Substitutions in a minibinder against dephospho-CoA kinase

The target was dephospho-CoA kinase from Flavobacteriales, the enzyme that catalyses the last step of coenzyme A biosynthesis. The site was a mostly helical surface, addressed by a minibinder of 80 residues.

Target sequence: MLNVGLTGGIGSGKTLVASSFAKFGIPIYNADLAAKRLMTEDSDLRKEIIEIFGRRAYMNGVLNRNQIASIVFNDKDKLNRLNSKVHPAVRRDYKEWVANQDAPYNIREAAILFESGSYKDCDLVILVTAPLEVRIQRVMERDGMSREEVMSRINQQWDDEKKAKRSQYVIKNEKLSEMNKSVSEIHDFILKSLQ

Starting binder sequence: QPPLPLVSEEESRAIRREVDRLLARLRRLARERGESEEVESFYERAMGASELMTFEEIDEEQYRLISEFARNLQEFLDSQ

In silico complex, binder last:
């Protein structure tokens, strides 16, 4: 089964594109949600996190995210240790999930696929883009943020030009019908490449 | 122990805006100084920490931690 990364910056509509692939029977794995779930719910990973950060890593069974963020920002060794435990846990969860799928390829959806280096685990990458103004308006409407707030979030990430150079396919998500057509064409290209 | 009071949504949005602005400045610096290991390492740690953070329903201690993160970003940027 081919491992296809799917990413896009804030406001690009990455999740909507993933839904369009799902209509072809393509299984979708959300790596962002899986990491959060495993850090909270996986007993082995919880034990390893407690070994790194102590019991303060959890407050009433919930991951103490801002405490951990503060610690790893100031302690490279603890950041590396955390990543060394989370990455294998997500990889195992992903492999188990893939083993239960019956499809020619799967989509691994991740917001920071490039920024985190996770793209290196993908056989190919699909980048979702949209015009900057479209992205801004989508986020303002969805989240109630000001234009300036949205721009600050956009400017934190790799720009689309850098991501596009490392992607095998790019989907421009501006008009729904054009986006769905792009999904269909890429689906057919991937299937042909598997022959 | 009794739970700490939540900060207002206005305070949470304000500190989020400050963090986002500082991270955007850091991203620009990292682009401009692409060969600097110091800048790239700091950027990677800052982005890694920010991915873990939450601004939803934060109490006063969480607000203090986020404020410290923002101060550290500002201090690094000022040193460059």
């Amino acid at each position: 089964m081919l491992n296809v990364g799917l990413t896009g910056g804030i406001g690009s509509g990455k999740t909507l594109v993933a839904s369009s692939f799902a209509k072809f029977g393509i299984p979708i794995y959300n790596a962002d949600l899986a990491a959060k779930r495993l850090m909270t719910e996986d007993s082995d990973l919880r034990k390893e996190i407690i070994e790194i950060f102590g019991r303060r890593a959890y407050m009433n069974g919930v991951l103490n995210r801002n405490q951990i963020a503060s610690i790893v920002f100031n302690d490279k060794d603890k950041l590396n240790r955390l990543n060394s435990k989370v990455h294998p846990a997500v990889r195992r969860d992903y492999k188990e999930w893939v083993a239960n799928q019956d499809a020619p390829y799967n989509i691994r959806e991740a917001a920071i696929l490039f920024e985190s280096g996770s793209y290196k685990d993908c056989d190919l990458v699909i980048l979702v883009t949209a015009p900057l103004e479209v992205r801004i308006q989508r986020v303002m409407e969805r989240d109630g943020m000001s234009r300036e707030e949205v721009m600050s979030r956009i400017n934190q990430q790799w720009d689309d030009e850098k991501k596009a150079k490392r992607s095998q396919y790019v989907i421009k998500n501006e008009k729904l019908s054009e986006m769905n057509k792009s999904v269909s064409e890429i689906h057919d290209f991937i299937l042909k490449s598997l022959q | 122990q009794p739970p700490l009071p939540l900060v207002s949504e206005e305070e949470s949005r304000a500190i989020r805006r400050e963090v986002d602005r500082l991270l955007a400045r850091l991203r620009r610096l990292a682009r401009e100084r692409g060969e600097s290991e110091e800048v790239e390492s700091f950027y990677e740690r800052a982005m890694g920490a920010s991915e873990l953070m939450t601004f939803e329903e934060i109490d006063e201690e969480q607000y203090r931690l986020i404020s410290e993160f923002a101060r550290n970003l500002q201090e690094f940027l000022d040193s460059q």

All structures and binding effects described here were computed rather than measured, and however plausible, they remain predictions. Each candidate was made from the best design so far and compared with it.

Carrying S41D/F69I, the binder formed a stronger predicted interaction with the target than the starting design did. In binder helix 2, Ser41 had made no lasting contact, whereas Asp41 formed a salt bridge with target Lys76, as did the nearby binder Glu44. In helix 3, Phe69 had rested against target Phe73 alone, while Ile69 also reached Ala69 and Ser70. Either charge pairing or broader packing could have helped, and both substitutions were carried forward.

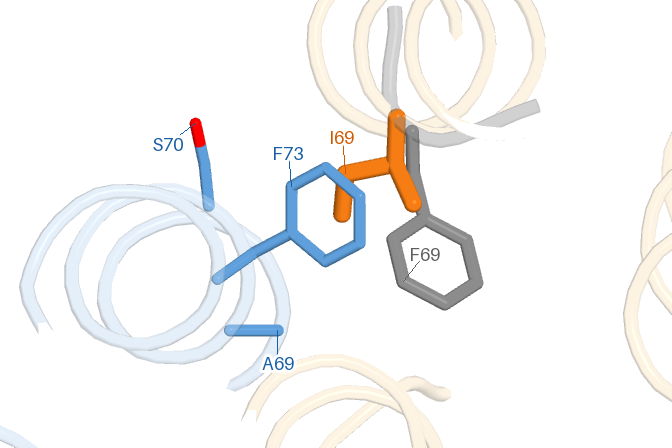
F69I beside target Ala69, Ser70 and Phe73, with the old side chain in gray, the new one in orange and target residues in blue. These views use one predicted model apiece and draw its polar contacts as dashes; the discussion ignores those that don't recur across predictions.

R27P was likely an improvement in predicted binding and was retained. Arg27, in binder helix 1, had hydrogen bonded to the backbone of target Asn155 and Gln157 and lain against Gln156, Gln157 and Trp158. Pro27 touched only Gln156, while binder Asp41 gained packing against target Lys76. The contacts did not explain the gain, especially as proline usually disrupts helices.

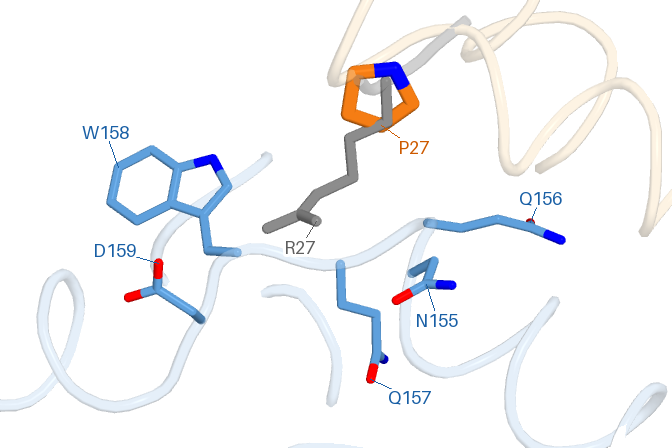
R27P with target Asn155, Gln156, Gln157 and Trp158.

The L23F/I66A variant lost predicted affinity and was set aside. Leu23 in binder helix 1 had packed against target Gln156, and Ile66 in helix 3 against target Asn66, but their replacements only grazed these partners. Binder Asp20 also lost its hydrogen bonds to Gln156. A poorly fitting ring, a gap left by alanine, or both may have been responsible.

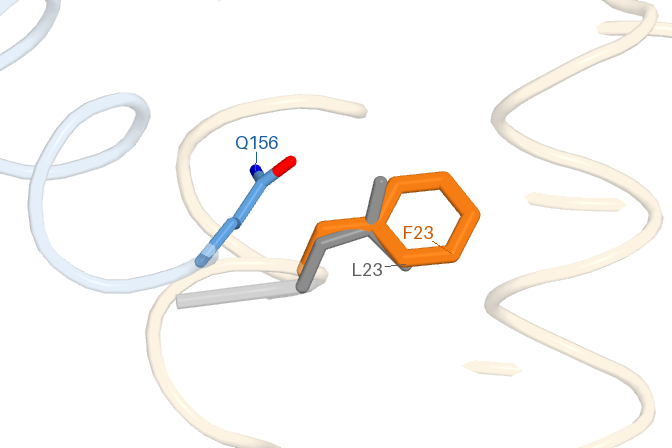
L23F with target Gln156.

With D20E, the modelled interaction was weaker than that of the best design so far. Glu20, in binder helix 1, preserved the salt bridge to target Arg153 but exchanged the hydrogen bonds to Gln156 for one from its backbone to Ser152. Since the charge was unchanged, the shorter aspartate probably suited the spacing of Arg153 and Gln156 better.

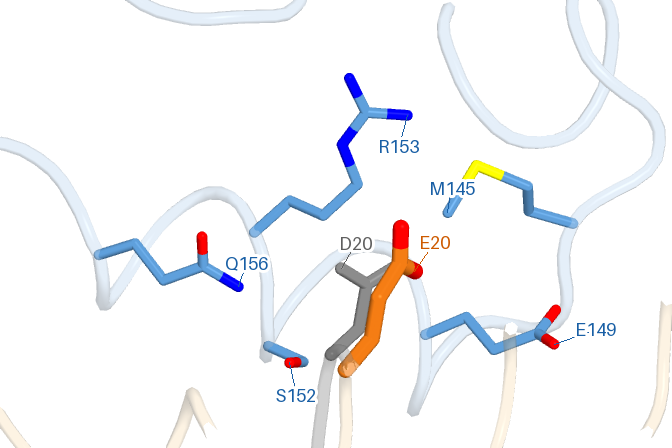
D20E with target Ser152, Arg153 and Gln156.

Q62S/I69K was predicted to be a large setback. In binder helix 3, Ser62 still met target Asn66 as glutamine had, but Lys69 lost target Ala69 and Ser70 and kept only Phe73. The salt bridge from binder Glu44 to target Lys76 also disappeared, although binder Tyr43 gained contacts. A charge on this largely nonpolar patch may have been costly, but it was not tested alone.

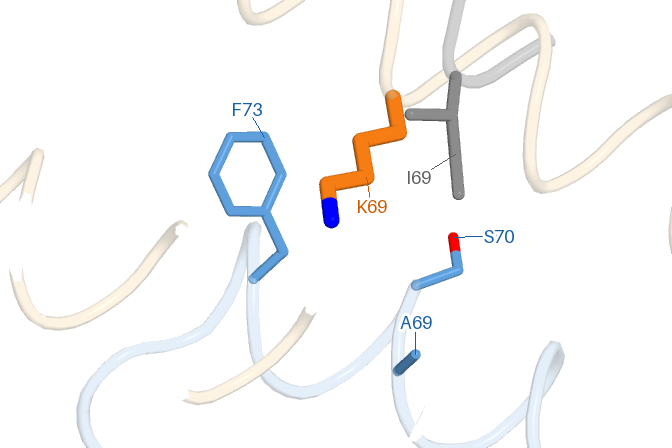
I69K with target Ala69, Ser70 and Phe73.

The R16Y/F42L variant lost computed affinity. In binder helix 1, Tyr16 replaced an arginine close to the like-charged target Arg153 and hydrogen bonded to that residue. In helix 2, Leu42 touched target Phe73 as Phe42 had. These contacts offered no clear explanation, though the loss of aromatic packing may have outweighed any relief of repulsion.

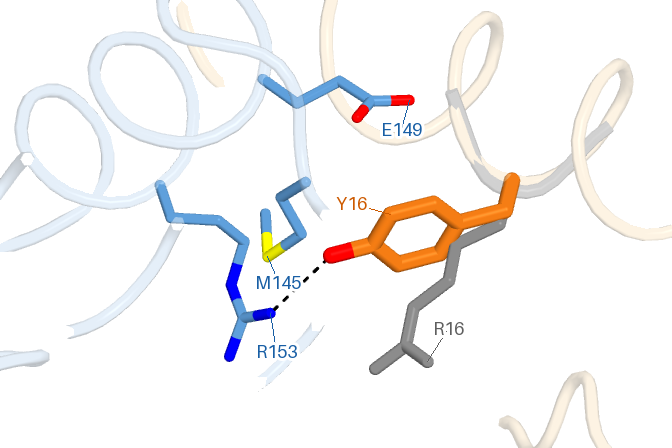
R16Y with target Met145, Glu149 and Arg153.

Carrying T54N/L65Q, the binder roughly matched the best design so far in predicted binding, and the pair was not adopted. In the binder loop, Asn54 preserved threonine's packing against target Arg65 and its backbone hydrogen bond to Asn66. In helix 3, Leu65 had touched target Gln67 and Ser70, whereas Gln65 gave up Ser70 and added a hydrogen bond to the Gln67 backbone, possibly an even trade.

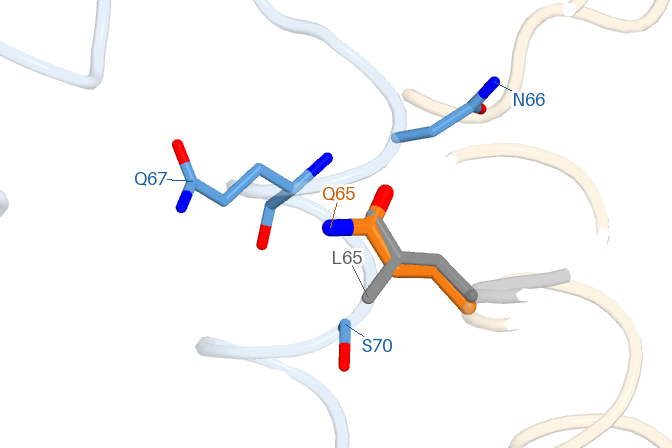
L65Q with target Asn66, Gln67 and Ser70.

L52K was likely a setback for modelled binding. Leu52, at the end of binder helix 2, had lain against target Ile68 and Ala69. Lysine kept the backbone hydrogen bond to target Arg65 and the contact with Ala69 but lost Ile68, suggesting that this spot preferred a hydrophobic side chain.

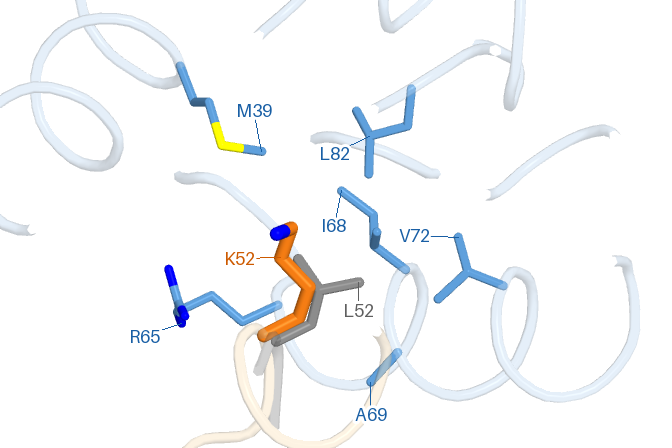
L52K with target Met39, Arg65, Ile68 and Ala69.

The D20Y/I69F variant had lower predicted affinity. Binder Tyr20 spread across target Glu149, Ser152 and Arg153 and made new hydrogen bonds, but gave up the Arg153 salt bridge and the bonds to Gln156. Binder Arg16 displaced Arg17 as the partner of Glu149, and restoring binder Phe69 removed contact with target Ala69 and Ser70. Either substitution could have accounted for the loss.

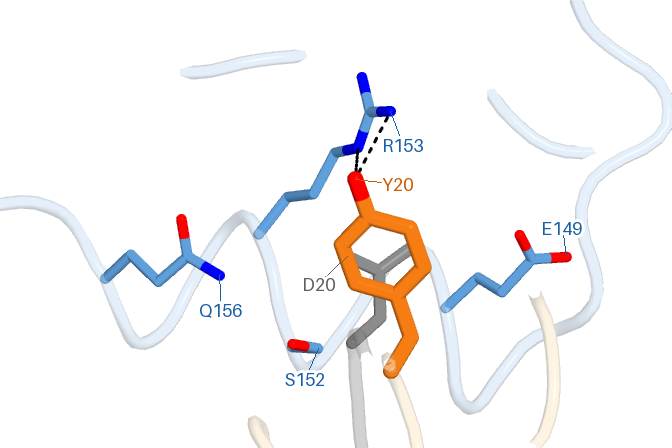
D20Y with target Glu149, Ser152, Arg153 and Gln156.

With R45K, the computed interaction was far weaker than that of the best design so far. Arg45, in binder helix 2, had hydrogen bonded to the backbone of target Phe73 and packed against Phe73 and Lys76. The variant could not be placed reliably on the target, so its contacts were unknown. Because lysine retains the charge, arginine's reach and guanidinium group probably mattered.

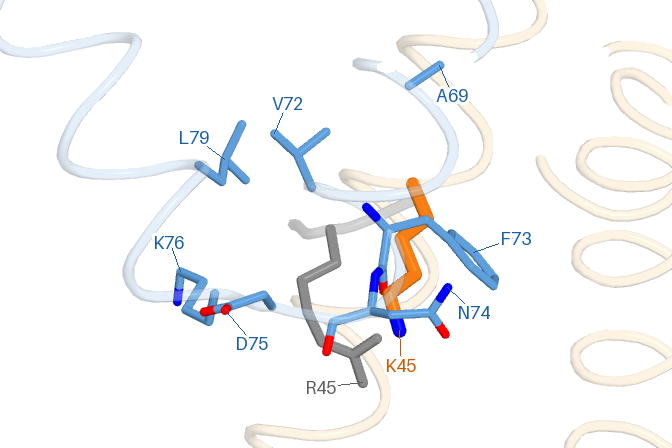
R45K, with the variant laid onto the earlier design's pose, near target Phe73, Asn74 and Lys76.

R17L/A24L was expected to be a large setback. In binder helix 1, Leu17 lost arginine's salt bridge to target Glu149 and only brushed Asp143, while Leu24 met target Ser152 as alanine had. Target Gln156 lost its hydrogen bonds with binder Asp20 and its packing with Leu23. The missing charge pair, or added bulk shifting the helix, may have been the cause.

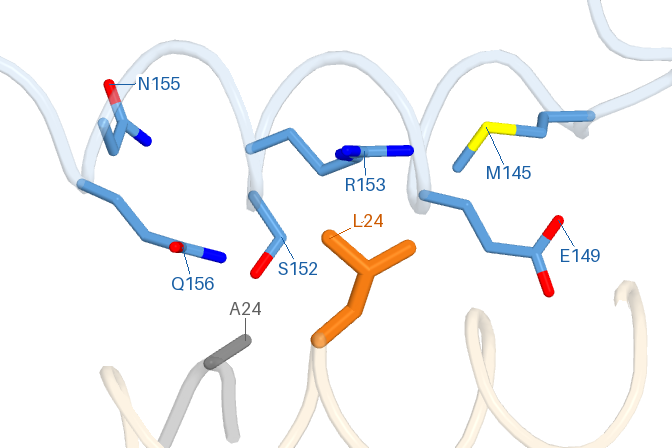
A24L with target Ser152, Asn155 and Gln156.

The R28K/L52F variant gained predicted affinity and became the best design so far. Position 28 in binder helix 1 made no persistent contact with either side chain. Phe52 kept leucine's backbone hydrogen bond and its contacts with target Ile68 and Ala69, and extended the packing to Met39, Leu63, Arg65 and Leu82. The ring plausibly filled a hydrophobic pocket more completely, although a contribution from Lys28 could not be excluded.

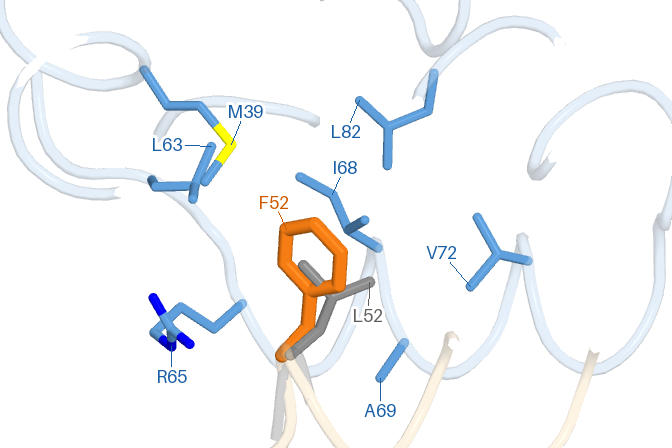
L52F with target Met39, Leu63, Arg65, Ile68, Ala69 and Leu82.

Carrying F52D, the binder formed a far weaker predicted interaction, and no dependable bound arrangement emerged. A short, charged side chain had replaced the ring that lay among target Met39, Leu63, Ile68 and Leu82. Together with L52K, this suggested that the pocket disfavored charge of either sign.

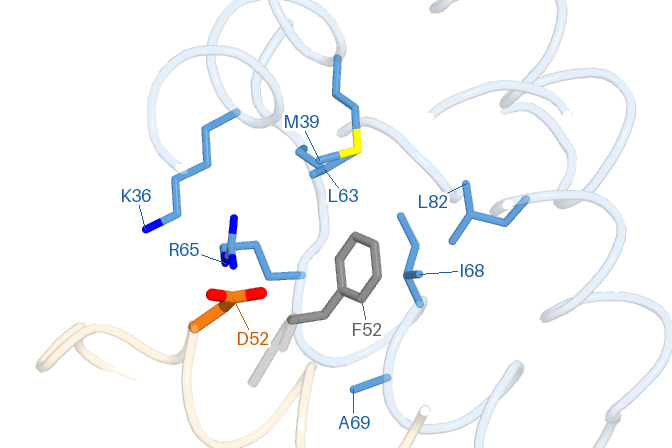
F52D, with the variant laid onto the earlier design's pose, near target Met39, Leu63, Ile68 and Leu82.

L65I/N72Q was likely a wash for predicted binding and was not kept. In binder helix 3, Ile65 contacted target Asn66 instead of Gln67 and Ser70, while binder Gln62 lost its contact with Asn66. Gln72 lay against target Phe73 as asparagine had. These conservative changes appeared to redistribute packing without improving it.

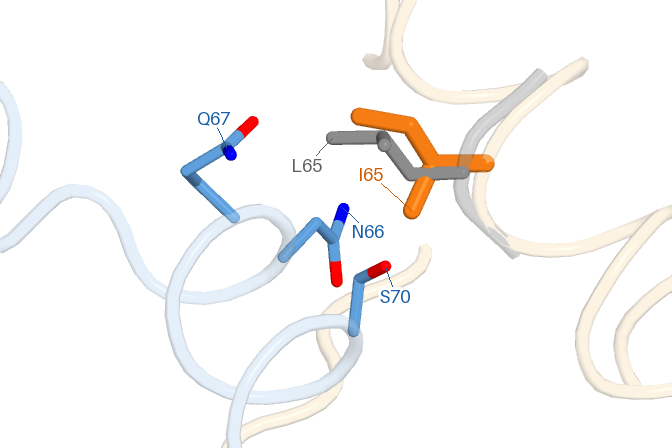
L65I with target Asn66, Gln67 and Ser70.

The A46G/I66N variant lost modelled affinity. Ala46, in binder helix 2, had packed against target Phe73, which glycine scarcely reached. At binder position 66, asparagine replaced isoleucine's packing against target Asn66 with a hydrogen bond. Reduced nonpolar contact at either position, or glycine's tendency to loosen helices, could have explained the result.

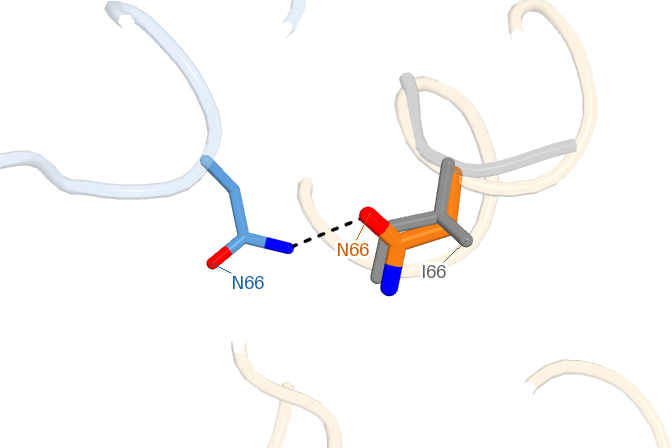
Binder substitution I66N with target Asn66.

With A46L/L65Y, the predicted interaction was much weaker than that of the best design so far. Binder Leu46 still touched target Phe73, and Tyr65 added packing against target Asn66 and a hydrogen bond to Gln67. However, binder Asp20, Glu44 and Leu73 lost packing against target Arg153, Lys76 and Phe73, respectively. Such scattered losses suggested that one or both larger side chains had altered how the binder sat.

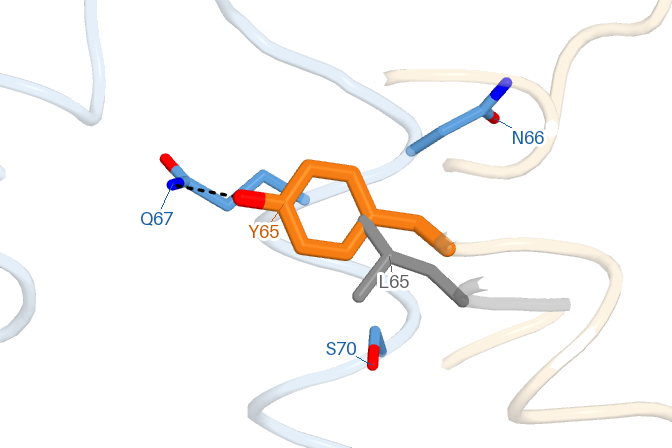
L65Y with target Asn66, Gln67 and Ser70.

A49S/M53I was computed to be a large setback. Ser49, in binder helix 2, retained alanine's contacts with target Ala69 and Phe73 and added a hydrogen bond to the Ala69 backbone. Binder loop residue 53 made only glancing contact with target Asn66 and Ala69 before and after. The contacts did not account for the loss, though burying a hydroxyl can cost more than its hydrogen bond returns.

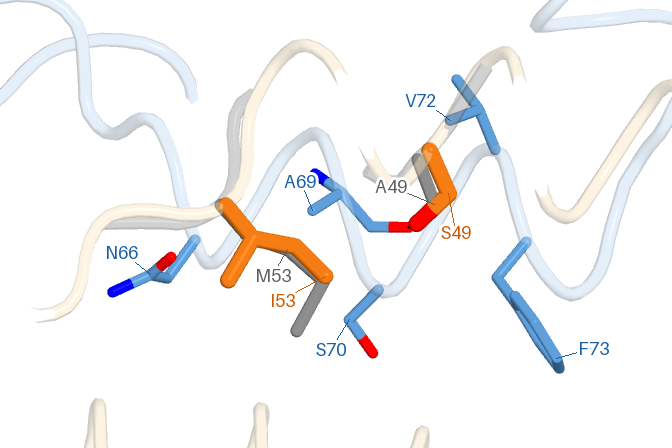
A49S/M53I with target Asn66, Ala69 and Phe73.

The R21T variant lost much of its predicted affinity. Arg21, in binder helix 1, had only skimmed target Ser152, whereas Thr21 packed against and hydrogen bonded to Glu149. Meanwhile, binder Asp20 lost its packing against target Arg153 and its backbone hydrogen bond to Gln156. The new contact may therefore have come with a less favorable placement of the helix.

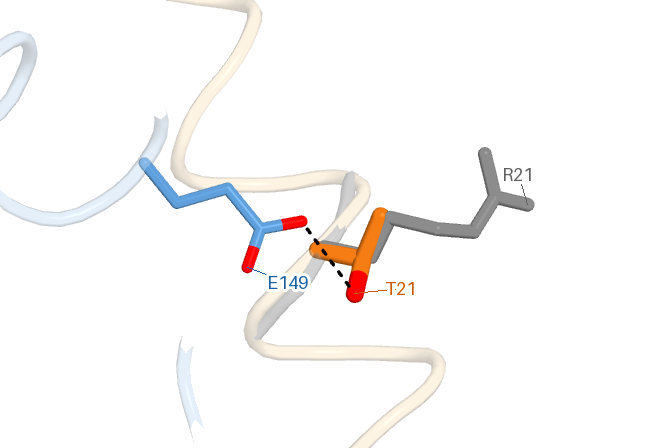
R21T, with the old binder laid onto the new pose, near target Glu149.

The best design overall carried R27P/R28K/S41D/L52F/F69I. It was predicted to bind far better than the starting design, and its interface was modelled with confidence.

Final binder sequence: QPPLPLVSEEESRAIRREVDRLLARLPKLARERGESEEVEDFYERAMGASEFMTFEEIDEEQYRLISEIARNLQEFLDSQ

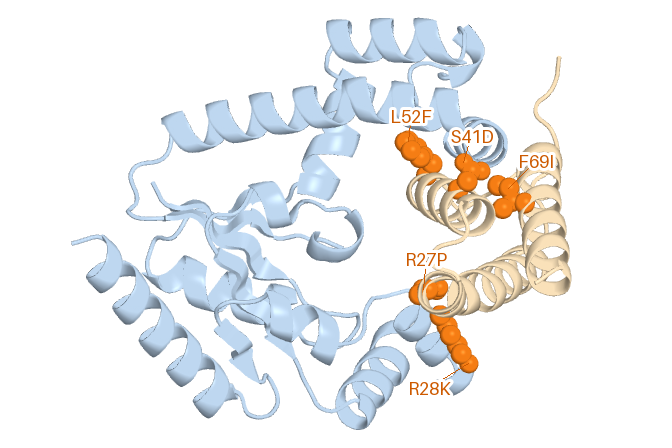
The whole final complex, with the target in pale blue, the binder in pale orange and side chains that differ from the start as orange spheres.

Taken together, the predictions favored a binder with a closely fitted nonpolar center. This meant phenylalanine at binder position 52, in the pocket lined by target Met39, Leu63, Ile68 and Leu82, and isoleucine at position 69 across target Ala69, Ser70 and Phe73. Around Phe73 they favored binder Arg45 over lysine and, on evidence from paired substitutions only, Phe42 and small alanines at positions 46 and 49. The preferred polar contacts joined binder Asp20 to target Arg153 and Gln156, binder Arg17 to target Glu149, and binder Asp41 and Glu44 to target Lys76. Binder Pro27 and Arg21 were favored for less evident reasons, and aliphatic side chains remained at positions 23 and 66, while positions 54, 65 and 72 tolerated modest changes. The predictions argued against charge at position 52 and probably 69, against longer side chains at position 20, and against new hydrogen bonds gained at the expense of existing packing.